# Shaping a nanobody against a PilZ domain protein

The target was a PilZ domain-containing protein from Pseudovibrio.

Target sequence: MSESDSATETSERRRVRRRRTLKEGRIVFASQSMVFDCVIRDLSDFGARLKMETTIDIPDEFTLYLVHLRQRVQTEVRWRTADTLGVEFVGEKETVSSLMKI

Starting nanobody, numbered sequentially along the chain: QWQLVESGGGLVQAGGSLRLSCTASGFTFSNYALGWYRQTAGNEREWVAFISYRGKTRYADSVKGRFTISRDNAKNTVYLQMNSLKPEDTAVYYCATVDLFDPDPDEFFYYWGQGTPVTVSS

All the structures and binding effects described here were predicted by computation, not measured.

## CDR3 and its surroundings

The first trial paired D102F with P105W in the binder's CDR3 loop, where Asp102 and Pro105 both made backbone hydrogen bonds to the target's Arg49. By the model's reckoning, the variant was a weaker binder than the starting design, which remained the template, the best design so far. No reliable pose emerged. The bulky rings may have disrupted the loop, but neither mutation could be blamed alone.

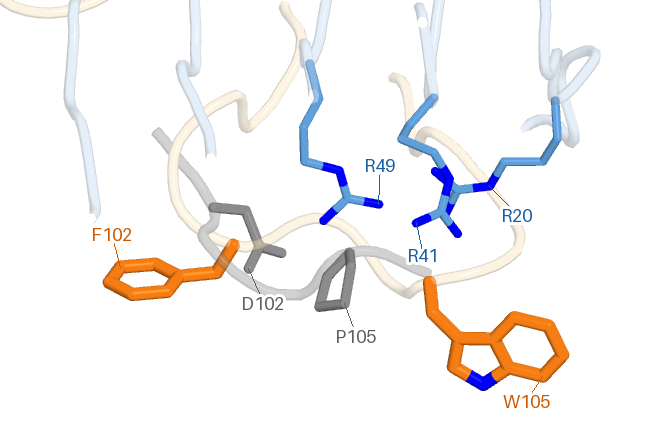
D102F and P105W near target Arg20, Arg41 and Arg49, with old side chains in gray, new ones in orange and target residues in blue. Each close-up shows one of several predicted models, with close polar atoms joined by dashes; the text goes by what most predictions agree on, which may be fewer bonds.

Y111N replaced a tyrosine that only grazed the target's Glu12. For this binder, the predicted association was on par with the template, and the mutation was not kept. Asn111 hydrogen-bonded to target Arg13, while CDR2 lost polar contacts with target Glu61 and Glu76, so gains and losses may have cancelled.

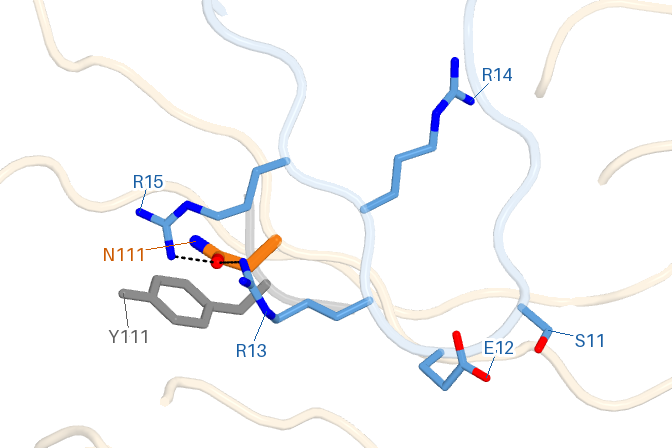
Y111N beside the target stretch from Ser11 to Arg15.

G35L and F101R came together. Gly35 in CDR1 had scarcely reached target Phe46, while Phe101 lay against target Arg78 and Trp79. The computed effect on binding was strongly detrimental, and the pair was dropped. The variant could not be placed with confidence. Crowding by Leu35 was a plausible cause, as was repulsion between the new arginine and target Arg78.

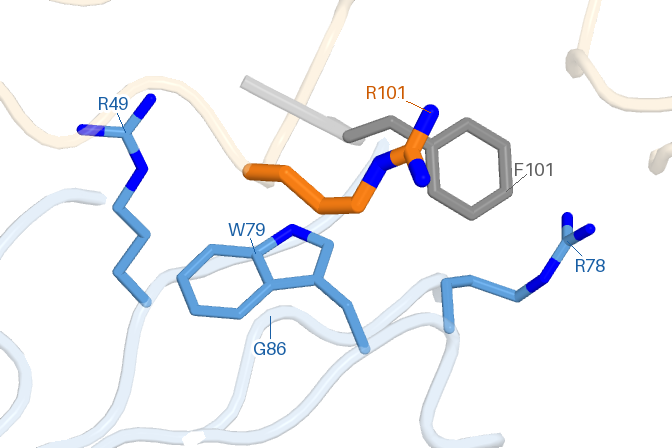
F101R, with the variant laid onto the earlier design's pose, near target Arg49, Arg78 and Trp79.

E107P removed a glutamate that made a backbone hydrogen bond to target Arg18. Following this mutation, the modelled complex was about equally stable, and the template stayed unchanged. Pro107 just brushed target Arg17, and binder Pro105 lost its bond to target Arg49. Apparently neither lost bond was essential.

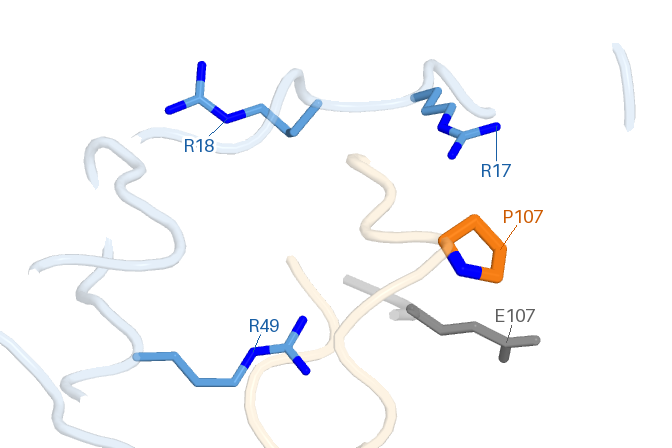
E107P with target Arg17, Arg18 and Arg49.

T97I changed a threonine at the base of CDR3 that had only slight contact with target Phe46. The predicted affinity trailed that of the template, so Thr97 stayed. With no trustworthy pose, contacts could not explain the loss.

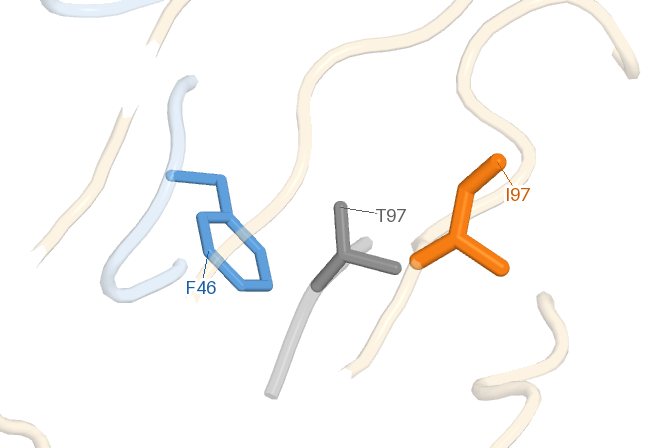
T97I near target Phe46.

F108H swapped out a ring that rested on target Arg18, Asp42 and Ser44. The model rated the variant about as good a binder as the template, and Phe108 was retained. His108 hydrogen-bonded to target Arg18, Asp42 and Arg49, but CDR2 lost some contact with target Glu76. New hydrogen bonds must compete with water, which may be why they brought no net gain.

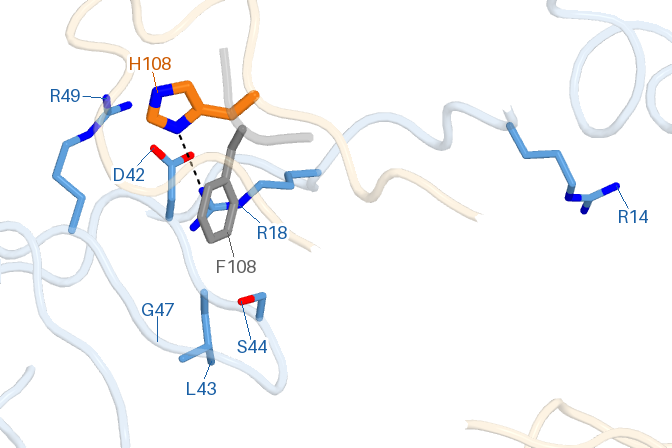
F108H among target residues including Arg18, Asp42, Ser44 and Arg49.

## CDR3 along target Arg78, Trp79 and Arg49

F101L put a smaller hydrophobic side chain where phenylalanine had touched target Arg78 and Trp79. The computed association was favored over the template, and this variant became the new template. Leu101 still leaned on target Arg78, and binder Pro103 now met target Trp79, although CDR2 gave up contacts with target Glu61 and Glu76. Leucine probably let the loop settle more closely while keeping a nonpolar surface against the arginine's stem.

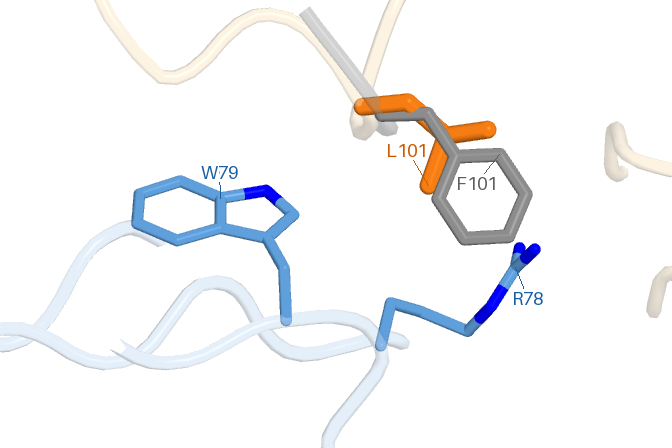
F101L beside target Arg78 and Trp79.

E107P was then tried on this template, in which Glu107 formed a salt bridge with target Arg15 and lay against Arg17. Its predicted effect on binding was favorable, and it joined F101L in the template. Pro107 itself hardly touched the target, but its neighbors gained hydrogen bonds: Asp106 to target Arg49, Phe108 to target Asp42, and Tyr110 to target Asp45. Proline restricts the backbone and may have held a useful loop shape. Since the same mutation had been neutral earlier, its benefit appeared to depend on Leu101.

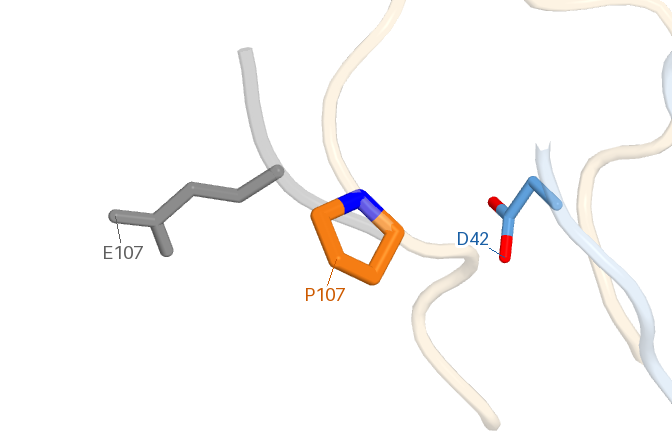
E107P near target Asp42, with the old binder laid onto the new pose.

D106N took the charge off a residue with a backbone hydrogen bond to target Arg49. Afterward, the complex was predicted to be about as stable as before, and the mutation was left out. Asn106 kept the same bond, as might be expected of a contact that did not use the side chain.

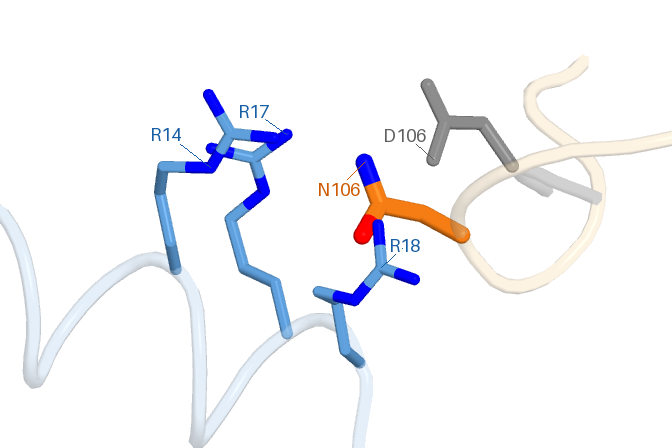
D106N with target Arg14, Arg17 and Arg18.

## The target loops around Phe46 and Glu92

V98N put an amide in place of a CDR3 valine that sat against target Phe46. The expected affinity fell far below that of the template, which kept its valine. Asn98 still touched Phe46 and added a hydrogen bond to target Ser44, but backbone bonds to target Arg49 and Glu92 disappeared elsewhere. Burying a polar group beside an aromatic ring probably cost more than the new bond repaid.

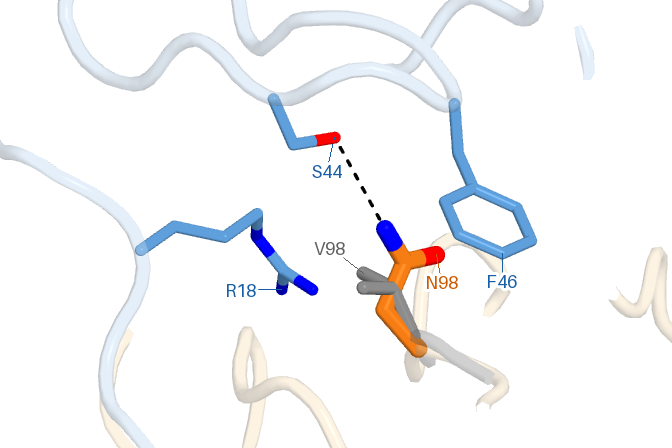
V98N near target Arg18, Ser44 and Phe46, with the old binder laid onto the new pose.

R58Q shortened a CDR2 arginine that hydrogen-bonded to the backbone of target Asp45 and ran along target Val90, Gly91 and Glu92. By the model's estimate, this was a far weaker binder than the template, and it was set aside. Gln58 bonded to the backbone of target Gly91 but no longer reached Asp45 or Val90, and binder Lys56 lost its salt bridge with target Glu76. Arginine's length and charge likely suited the space between these acidic loops.

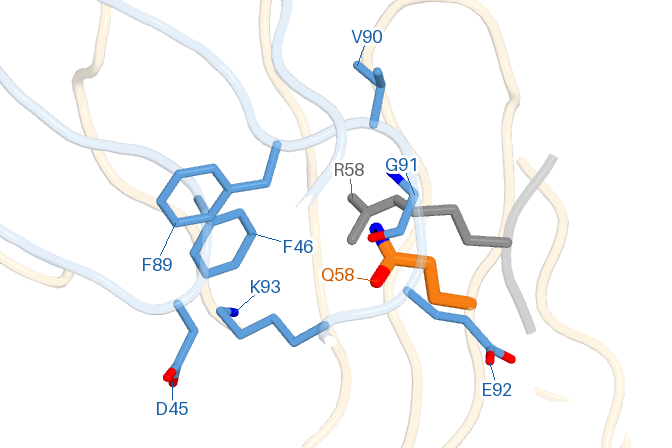
R58Q with target Asp45, Phe46 and the stretch from Phe89 to Lys93.

R58N replaced the same bridging arginine, this time alongside F50Y, at a ring that contacted target Asp45 and Phe46. For the binder carrying both, the predicted association was disfavored relative to the template, and neither was kept. Tyr50 hydrogen-bonded to target Glu88 and the backbone of Phe89, and Asn58 touched target Gly91 and Glu92, but both positions lost target Asp45. This fitted a preference for arginine at position 58, though the tyrosine's own effect remained unknown.

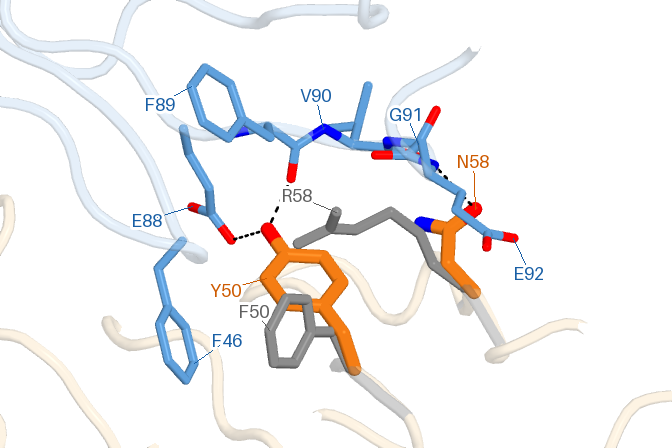
F50Y and R58N near target Phe46 and Glu88 through Glu92, with the old binder laid onto the new pose.

## CDR3 and neighboring CDR1

L101Q placed a polar side chain where leucine rested on target Arg78. The modelled effect on binding was severely detrimental, so Leu101 stayed. Gln101 made only glancing contact with target Arg78 and Trp79, and CDR3 lost backbone bonds to target Asp42 and Arg49. Together with the earlier trials at this position, that pointed to a need for a hydrophobic residue.

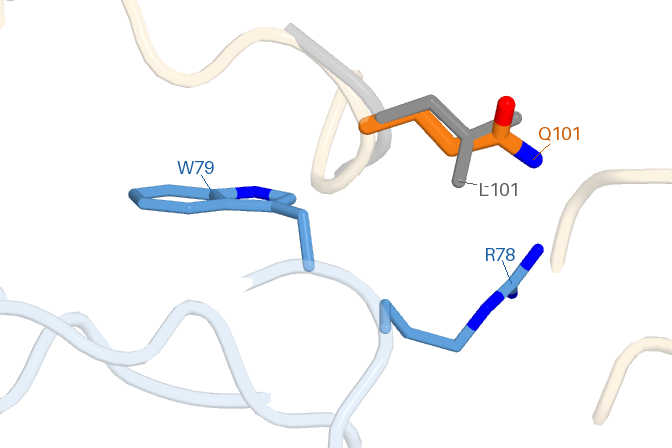
L101Q beside target Arg78 and Trp79, with the old binder laid onto the new pose.

A96G removed the methyl group from an alanine that only skimmed target Phe46. Following this mutation, the predicted complex was far less stable, and the template was unchanged. Gly96 was just as marginal a contact, while the interface shifted elsewhere, gaining contacts with target Arg15 and Arg18 and losing others with Asp45, Arg49 and Glu92. Glycine may have loosened the base of CDR3.

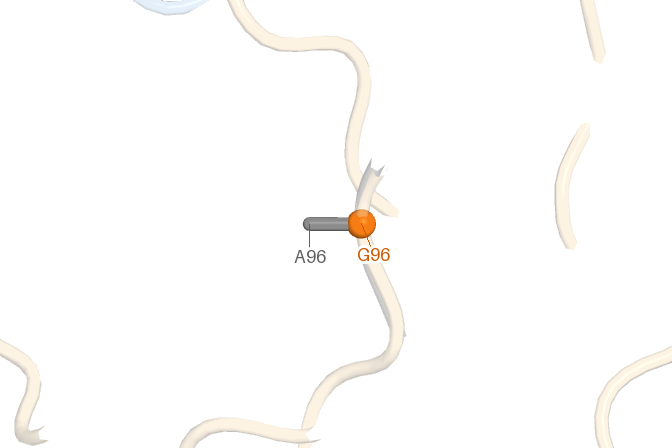
A96G, with the old binder laid onto the new pose and no target residue close enough to draw.

A33P and D106E were made together. Ala33 in CDR1 touched target Phe46, and Asp106 had its backbone bond to target Arg49. The computed affinity exceeded that of the template, and both mutations were carried forward. Pro33 reached target Glu88 as well as Phe46, Glu106 made little contact, and binder Asp99 gained a salt bridge with target Arg49. The fuller packing or the new charge pair could have helped, but neither mutation was tested alone.

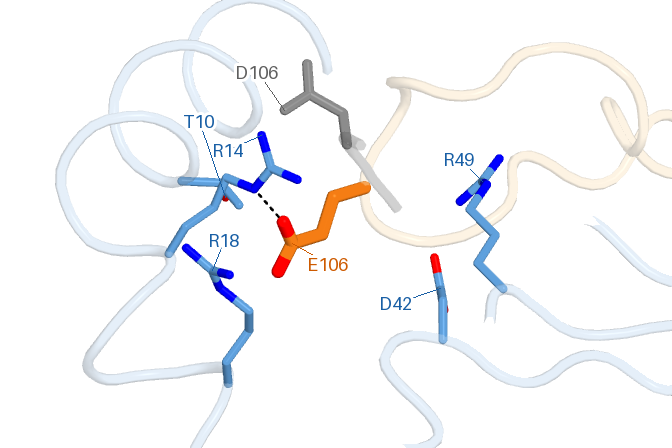
D106E with target residues including Arg18, Asp42 and Arg49.

N31D added a negative charge at a CDR1 residue with a backbone hydrogen bond to target Arg78. In the model, the variant bound about as well as the template, and it was not adopted. Asp31 kept that bond without forming a salt bridge, suggesting that its side chain contributed little.

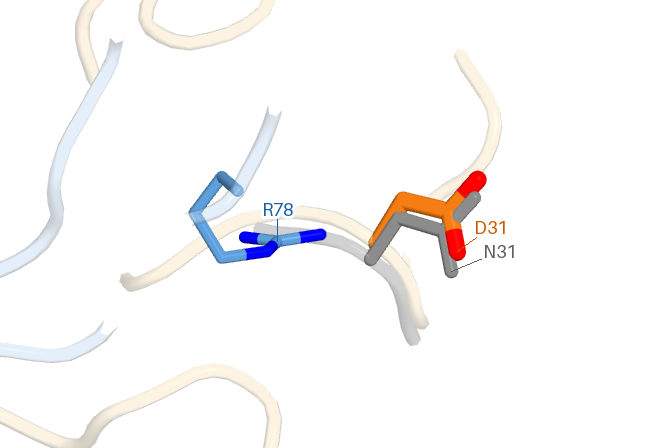
N31D beside target Arg78.

D102H replaced an aspartate whose backbone bonded to target Arg49. The predicted association was heavily disfavored relative to the template, which kept Asp102. His102 preserved the bond, but binder Asp99 lost its salt bridge with Arg49, and binder Phe108 lost contacts with target Asp42 and Gly47. A small acidic residue may have organized the loop around the target's arginine, which would also fit the earlier trial containing D102F.

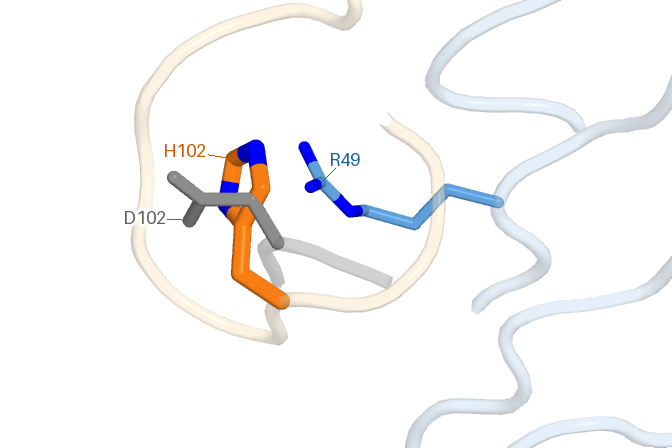
D102H near target Arg49, with the old binder laid onto the new pose.

## The interface as a whole

The best design carried A33P, F101L, D106E and E107P. It was predicted to bind far better than the starting nanobody, with a confidently modelled interface.

Final sequence: QWQLVESGGGLVQAGGSLRLSCTASGFTFSNYPLGWYRQTAGNEREWVAFISYRGKTRYADSVKGRFTISRDNAKNTVYLQMNSLKPEDTAVYYCATVDLLDPDPEPFFYYWGQGTPVTVSS

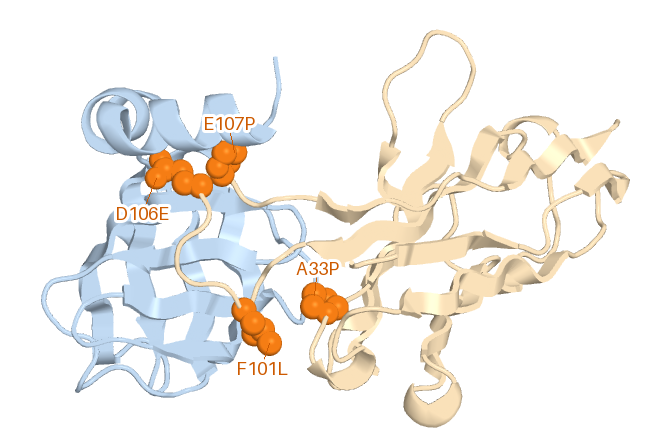
The whole final complex, with the target in pale blue, the binder in pale orange and side chains that differ from the start as orange spheres.

The predictions favored a nonpolar cradle for target Phe46, built from binder Pro33, Phe50, Val98 and Tyr110, with Tyr37 and Tyr110 hydrogen-bonding to target Asp45. Against target Arg78, they favored a hydrophobic residue at binder position 101, leucine over phenylalanine, with Pro103 on target Trp79.

Around target Arg49, the preferred CDR3 had acidic Asp99 and Asp102, a ring at position 108 and, once Leu101 was present, proline at 107. In CDR2, the long Arg58 lay along target Gly91 and Glu92, while basic Arg54 and Lys56 paired with target Glu76. Binder positions 31, 106 and 111 tolerated the mutations tried.

The predictions argued against polar replacements at binder positions 98 and 101, rings at 102, shorter side chains at 58, and glycine at 96 or isoleucine at 97. Extra side-chain hydrogen bonds were not enough to improve a design here, and nonpolar fit and loop shape appeared to matter more.